User: What is the target?

Model: It is an actinomycete protein containing a PucR C-terminal helix-turn-helix domain.

User: And where is the site for this nanobody?
Target: MRLTSRCPHGATSFEDLGVIRVLDTGDGGAKLRRFVRDWLGPLLDYDTHNRSHLVRTLSHHLDCGGNYDHTAAALVIHRSTLRYRLQRIREISGLDLAEAGNRLNLHVATRAWRILDGPQGRT
Starting nanobody: QVQLVESGGGLVQPGGSLRLSCAASGSIYRYAIRGWYRQAPGKQRELVAHIRTGIVLKYADSVKGRFTISRDNAKNTVYLQMNSLKPEDTAVYYCNEKVIIYPDDPGPPGGVINSWGQGTQVTVSS

This is the structural model for those sequences.
């Protein structure tokens, strides 16, 4: 489900080879993996420990430009579930999602995470 | 429980620089929020800067552009580089580690564990 998001105006145009090339330093992806861990590490640890889907939820939310209805539809969940997950994402990450710089870095990190670990390749 | 040991405080003239260090031992949670607070005489303790795994989370407005927080993960040490020091920066500086605890995924939010160092005095005067 790479750029086939159901968010017609989400960040689909931003997939991601170009952005990843900017971050690629020829080290086998070591710095890119460090970037992903720095931004998403607390959420990834939480998801692994609790078998939850906060990083995937965040990825879709950012792809949908922060639109709750589009995100809930893309994830096939109720809006109340989305609100709960987004609050948990704020708490665990310690990041202010209203800050545009944080959203940009998280968006890049979630796209990189999909390439490096491939959420559809893990069941 | 983590143990935090600060160093690097002292007396400095206005415009000078100091570098504070906070070495941590014990706790192993890699995504703990580390940082610095300060308390001037007669005032409440206030946040100076927070960092998590190399991401600066926040600076107090009064120190932006003058102070830099950084972390050496291999040494489990957080630094505060303080440049262009002013008399109003005079305070006891405390190192802090905050760990957010979440019980289970559908459960309520857990608690926060704060650990504090003993503090190091920074005095900026002529």
């Amino acid at each position: 489900m790479r750029l086939t998001s159901r968010c017609p105006h989400g960040a689909t145009s931003f997939e991601d080879l170009g952005v990843i090339r900017v971050l690629d330093t020829g080290d086998g992806g070591a710095k890119l993996r460090r970037f992903v861990r720095d931004w998403l590490g607390p959420l990834l640890d939480y998801d692994t420990h609790n078998r939850s889907h906060l990083v995937r939820t965040l990825s879709h939310h950012l792809d949908c430009g922060g639109n709750y209805d589009h995100t809930a539809a893309a994830l096939v969940i109720h809006r109340s579930t989305l609100r709960y997950r987004l609050q948990r994402i704020r708490e665990i990450s310690g990041l202010d999602l209203a800050e545009a710089g944080n959203r940009l870095n998280l968006h890049v990190a979630t796209r990189a995470w999909r390439i490096l670990d491939g959420p559809q390749g893990r069941t | 429980q983590v143990q935090l040991v600060e160093s690097g405080g002292g007396l400095v003239q206005p415009g000078g620089s100091l570098r504070l260090s906070c070495a941590a031992s014990g706790s192993i949670y890699r995504y703990a929020i580390r940082g610095w607070y300060r308390q001037a005489p007669g005032k409440q303790r206030e946040l100076v800067a927070h960092i998590r795994t190399g991401i600066v989370l926040k600076y107090a407005d009064s120190v932006k552009g003058r102070f830099t927080i950084s972390r050496d993960n291999a040494k489990n040490t957080v630094y505060l580089q303080m440049n262009s020091l002013k008399p109003e920066d005079t305070a006891v500086y405390y190192c802090n580690e905050k760990v957010i605890i979440y019980p289970d995924d559908p459960g309520p939010p857990g608690g926060v564990i704060n650990s504090w160092g003993q503090g190091t005095q920074v005095t900026v005067s002529s």

Model: It spans the target's helical stretches Arg37 to Asn50 and Tyr84 to Ser93, plus loop residues Gly94 and Leu95. Numbering is sequential along each chain, not by an antibody scheme. All structures and effects of changes here are computed, not measured.

User: Is predicted binding better after p.Arg52Tyr in the nanobody, or not?

Model: Not. It's far worse. Arg52, in CDR2, hydrogen-bonds to the target's backbone at Asp38 and Ser93 and rests against Pro42. With tyrosine, no reliable pose emerges, probably because its ring cannot reproduce that bridge.

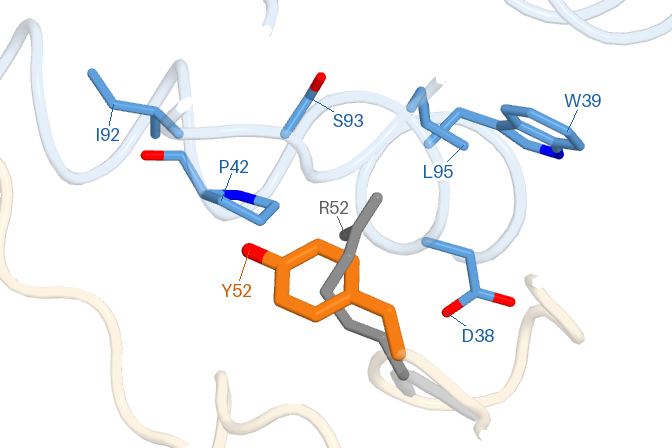
Here p.Arg52Tyr is overlaid on the earlier pose near target Asp38, Pro42 and Ser93, with old side chain gray, new orange and target blue. The close-ups each come from a single predicted structure, whose polar contacts are dashed; a bond that most other predictions lack is treated as absent in the text.

User: Might the p.Ile55Val/p.Gly107Tyr mutant be expected to bind more poorly?

Model: No; binding should be similar. In CDR2, the smaller valine keeps isoleucine's contacts with target Asp38 and Trp39. In CDR3, Tyr107 loses glycine's backbone hydrogen bond to target Arg88 and finds no lasting partner.

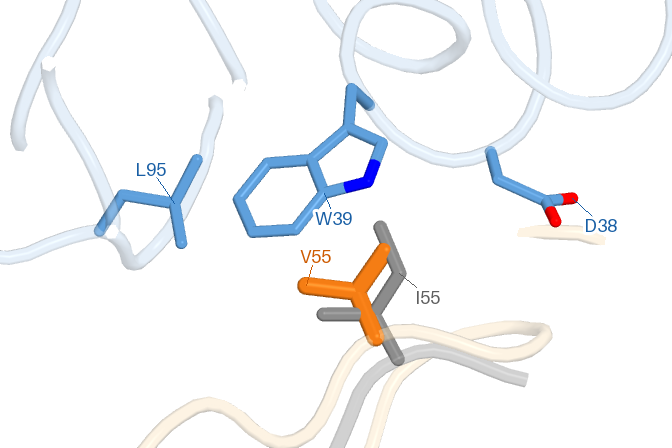
The p.Ile55Val change appears beside target Asp38, Trp39 and Leu95.

User: Does p.Ile55Val/p.Ile100Leu do anything to predicted binding?

Model: Not really, it's neutral. Valine again keeps its contacts, while CDR3 position 100 goes from grazing target Glu91 to leaning on Ile92. The nanobody's Pro103 gains a backbone hydrogen bond to target Tyr46, but Gly107 loses its bond to Arg88.

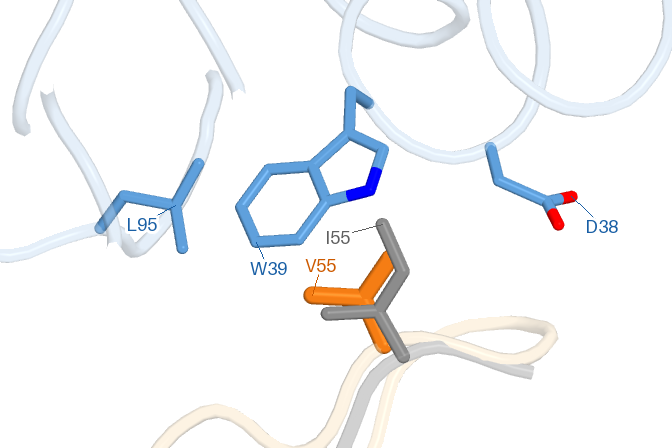
This mutant's p.Ile55Val is drawn with target Asp38, Trp39 and Leu95.

User: Does p.Tyr31Asn/p.Arg52Tyr show enhanced predicted affinity over the baseline, still the starting design?

Model: No, greatly diminished, with no dependable pose. The CDR1 ring that covers target Gly41, Pro42 and Asp45 is gone, but Tyr52 alone is already this damaging, so asparagine's effect is unknown.

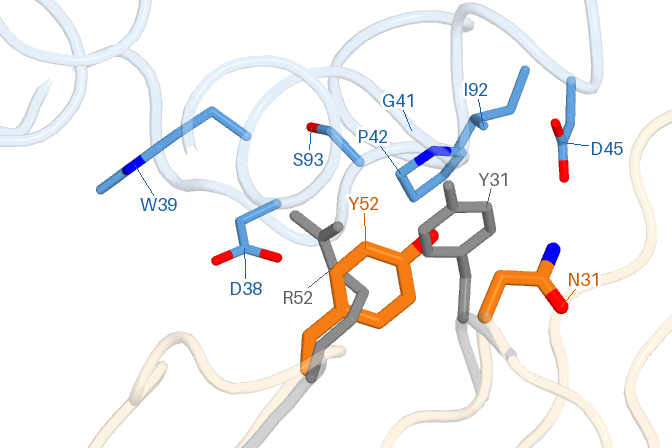
Both p.Tyr31Asn and p.Arg52Tyr are overlaid on the earlier pose near target Asp38, Pro42, Asp45 and Ser93.

User: Is modelled binding better after p.Pro109Arg, or not?

Model: Better, yes, and this becomes the baseline. The CDR3 proline only brushes target Arg88 and Glu91, arginine makes no persistent contact, and the nanobody's Tyr102 loses its contact with target Ile92. These contacts don't explain the gain.

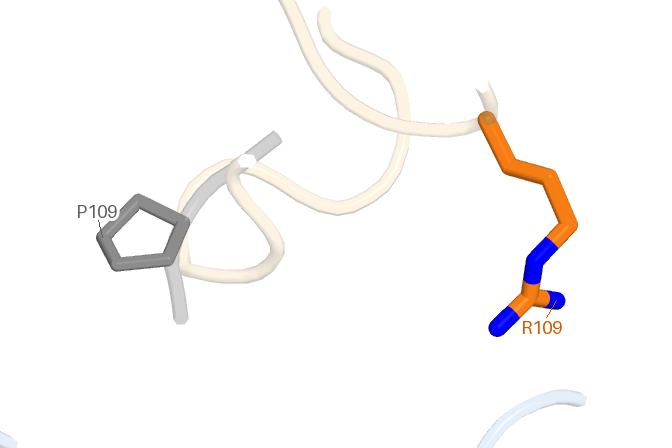
For p.Pro109Arg, the old binder is overlaid on the new pose, with no target residue close enough to draw.

User: Should p.Pro108Gly bind more poorly?

Model: No; similar binding is expected, and the baseline stays. Neither proline nor the more flexible glycine holds a contact with the target from this CDR3 position.

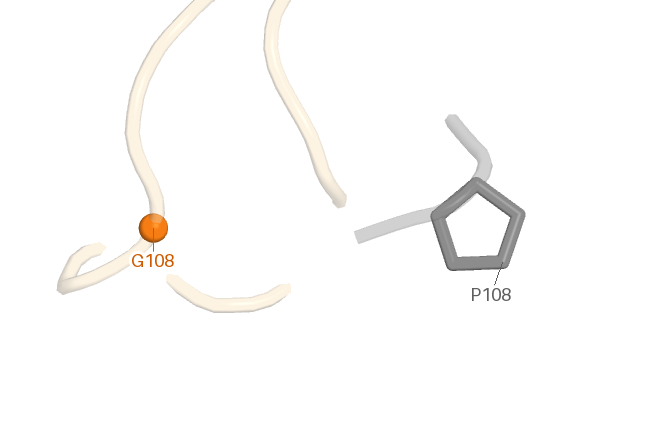
For p.Pro108Gly, the old binder is overlaid on the new pose, with no target residue near enough to show.

User: Does p.Ile55Tyr/p.Leu57Phe affect predicted binding at all?

Model: Yes, it weakens it sharply, leaving the pose uncertain. In the baseline, Ile55 meets target Asp38 and Trp39, and Leu57 meets Gly94 and Leu95. The aromatic rings may crowd this patch, though neither can be blamed individually.

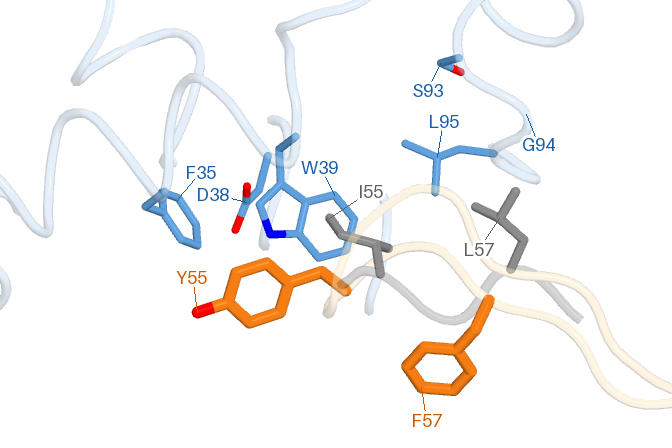
Both p.Ile55Tyr and p.Leu57Phe are overlaid on the earlier pose near target Asp38, Trp39, Gly94 and Leu95.

User: Does p.Arg52Gln/p.Ile100Arg show enhanced computed affinity?

Model: No, much diminished, with no settled pose. Glutamine is shorter and uncharged, so it probably cannot replace Arg52's bridge. Arginine at 100, where isoleucine skims target Glu91 and Ile92, may also contribute.

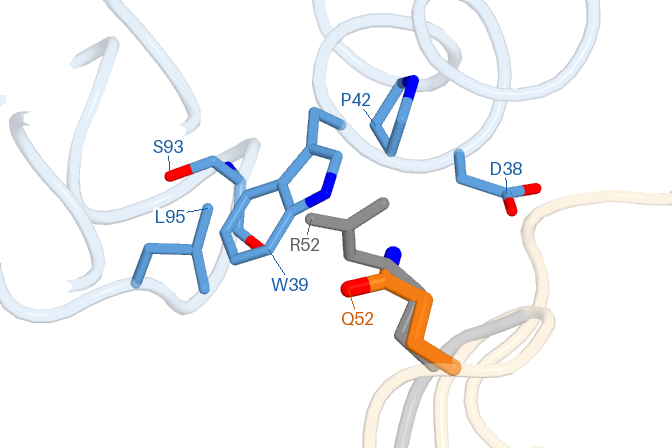
The p.Arg52Gln change is shown among target Asp38, Pro42 and Ser93.

User: Is predicted binding better after p.Arg52Ser/p.Tyr102Met, or not?

Model: Not. It's much worse, and the nanobody cannot be placed reliably. Serine looks too short for Arg52's backbone bonds, and methionine removes the CDR3 ring lying against target Tyr46. Their effects cannot be separated.

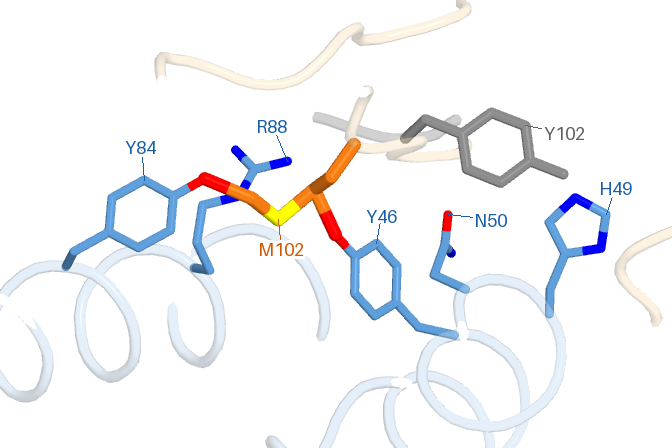
The p.Tyr102Met change appears near target Tyr46, His49 and Arg88.

User: Might p.Tyr29Phe/p.Tyr31His be expected to bind more poorly?

Model: Yes, poorer binding is expected. In CDR1, Phe29 lacks tyrosine's hydroxyl and loses the hydrogen bond to target Asp45. His31 keeps contact with target Gly41, Pro42 and Asp45 and hydrogen-bonds to the last, but loses Arg37. Tyr102 regains target Ile92, yet these gains apparently fall short.

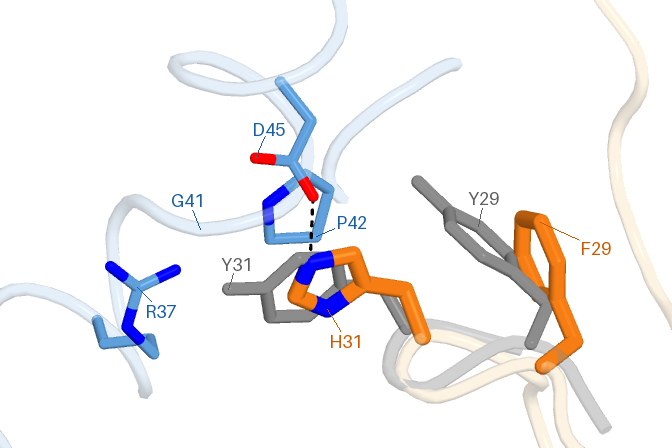
Both p.Tyr29Phe and p.Tyr31His are drawn with target Arg37, Gly41, Pro42 and Asp45.

User: Does p.Arg52Gln/p.Leu57Gln do anything to modelled binding?

Model: Yes, it weakens it severely, and no convincing pose remains. Besides removing Arg52's bridge, it puts a polar amide where leucine meets target Gly94 and Leu95. Losing the arginine could be enough to explain it.

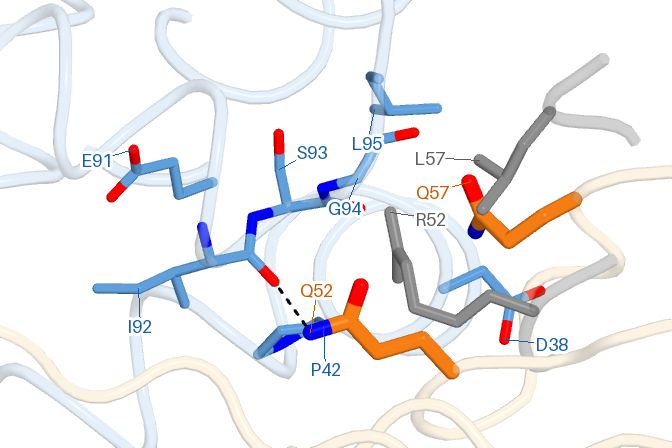
Both p.Arg52Gln and p.Leu57Gln appear near target Asp38, Ser93, Gly94 and Leu95.

User: Does p.Arg52Lys show enhanced predicted affinity over the baseline?

Model: No, drastically diminished, with the pose unresolved. Lysine keeps the positive charge, so charge alone seems insufficient. Arginine's broad guanidinium group is probably needed to reach the target's backbone at both Asp38 and Ser93.

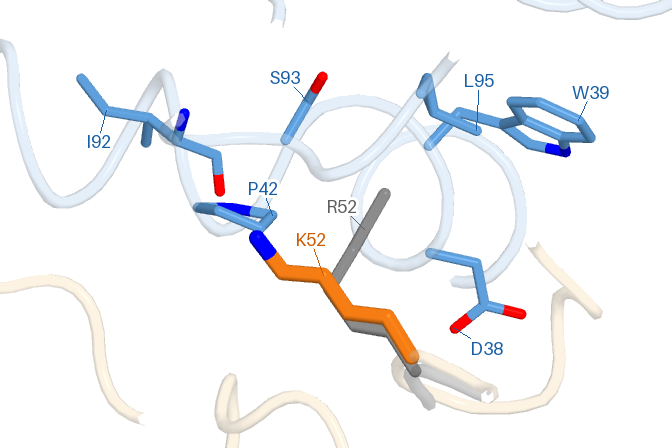
The p.Arg52Lys change is overlaid on the earlier pose near target Asp38, Pro42 and Ser93.

User: Is computed binding better after p.Thr53Ser/p.Gly110Leu, or not?

Model: Better, yes, and both enter the baseline. In CDR2, Ser53 sits against target Asp38, which threonine only grazes. In CDR3, where glycine has no stable contact, Leu110 nestles against target Arg88, Glu91 and Ile92. Burying leucine against Ile92 and the carbon stems of those charged residues plausibly helps, but neither change is tested alone.

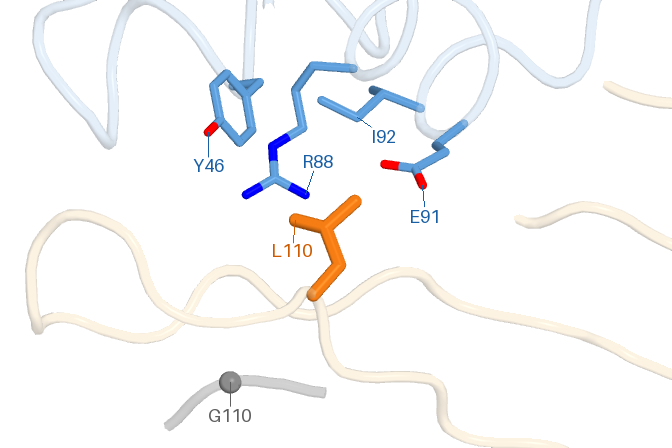
For p.Gly110Leu, the old binder is overlaid on the new pose near target Arg88, Glu91 and Ile92.

User: Should p.Tyr102Phe/p.Pro108Gly bind more poorly?

Model: No; it is predicted to bind better, and becomes the baseline. Phe102 keeps tyrosine's contacts with target Tyr46 and His49 and adds Asp45, suggesting the hydroxyl is dispensable. Position 108 now has a backbone hydrogen bond to target Arg88 with either residue. Gly108 alone is neutral on an earlier baseline, which hints at phenylalanine without settling the credit.

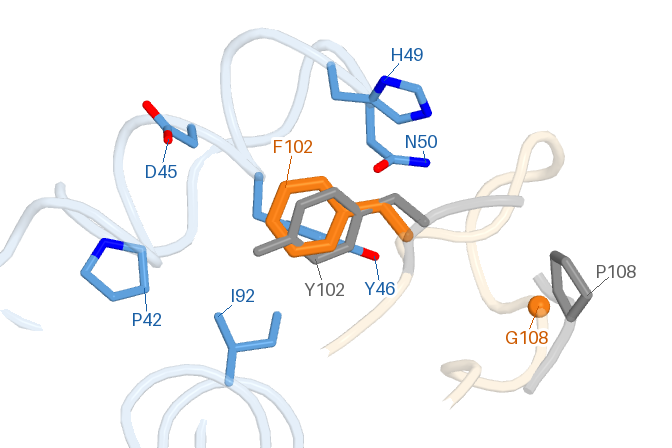
Of p.Tyr102Phe and p.Pro108Gly, the close-up shows both, with target Asp45, Tyr46 and His49.

User: Does p.Asp105Ala do anything to predicted binding?

Model: Not really, it's neutral, so aspartate stays. Either residue only skims target Asn50, suggesting that charge matters little at this CDR3 position.

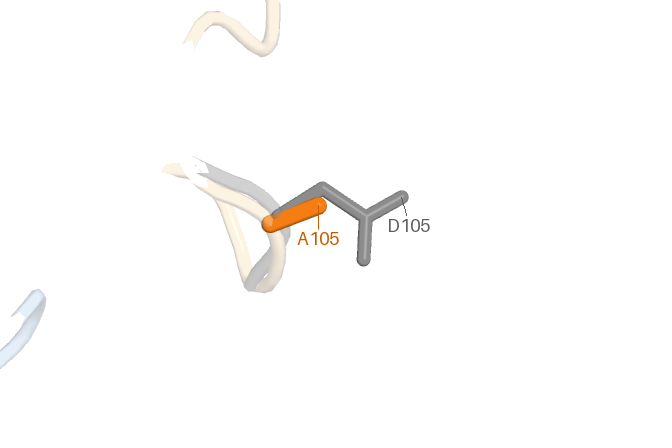
The p.Asp105Ala change is shown with no target residue close enough to draw.

User: Does p.Tyr31Arg show enhanced modelled affinity?

Model: No, diminished. Tyrosine covers target Gly41, Pro42 and Asp45, whereas arginine keeps only Pro42, and the nanobody's Tyr29 loses its hydrogen bond to Asp45. A flat ring seems to suit this helix face better than a flexible, charged chain.

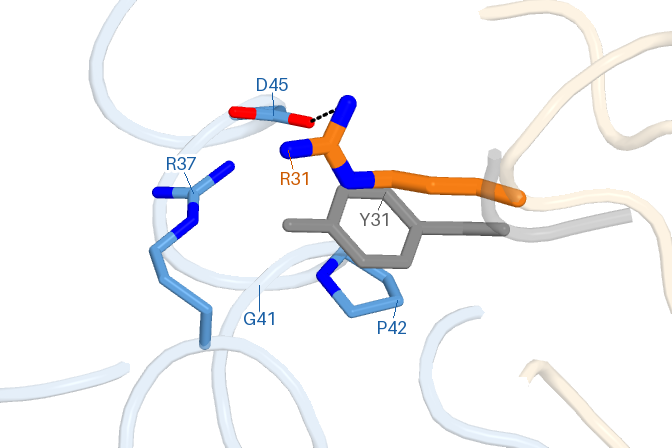
The p.Tyr31Arg change appears beside target Gly41, Pro42 and Asp45.

User: Is predicted binding better after p.Ile55Met, or not?

Model: Not. It's worse. Methionine meets the same target residues, Asp38 and Trp39, so the contacts don't explain it. Since valine is tolerated, a compact, branched shape may fit best.

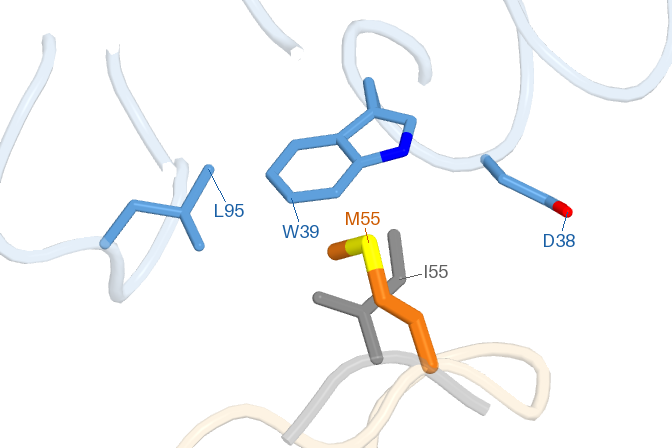
The p.Ile55Met change is drawn with target Asp38, Trp39 and Leu95.

User: Which design is best overall?

Model: The one carrying p.Thr53Ser/p.Tyr102Phe/p.Pro108Gly/p.Pro109Arg/p.Gly110Leu. It is predicted to bind far better than the start, with a confidently modelled interface.
Final nanobody: QVQLVESGGGLVQPGGSLRLSCAASGSIYRYAIRGWYRQAPGKQRELVAHIRSGIVLKYADSVKGRFTISRDNAKNTVYLQMNSLKPEDTAVYYCNEKVIIFPDDPGGRLGVINSWGQGTQVTVSS

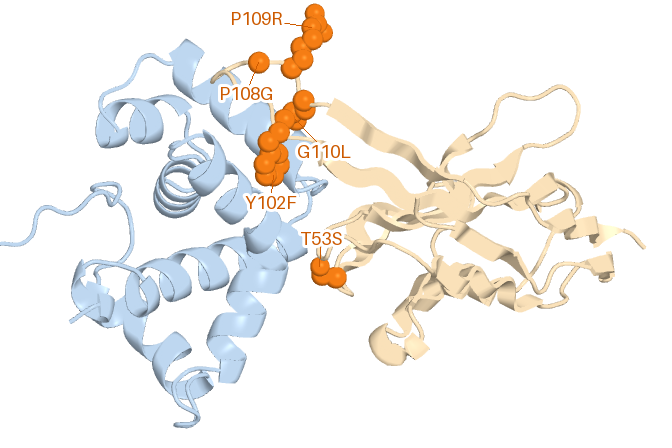
The final complex shows the target in pale blue, the binder in pale orange and changed side chains as orange spheres.

User: What does this target want from a binder?

Model: The predictions favor, above all, Arg52 bridging the target's backbone at Asp38 and Ser93. Around it they favor a branched aliphatic residue at 55 against target Trp39, Leu57 against Leu95, Tyr31 over Gly41 and Pro42, and Tyr29 hydrogen-bonding to Asp45.

In CDR3, they favor Phe102 against target Tyr46 and His49 and Leu110 against Arg88, Glu91 and Ile92, though each arrives with another change. Backbone hydrogen bonds from Pro103 to target Asn50 and Gly108 to Arg88 complete the interface, and Arg109 is favored for unclear reasons.

They argue against replacing Arg52, even with lysine, and against arginine at 31, methionine at 55, or aromatic rings at 55 and 57 together.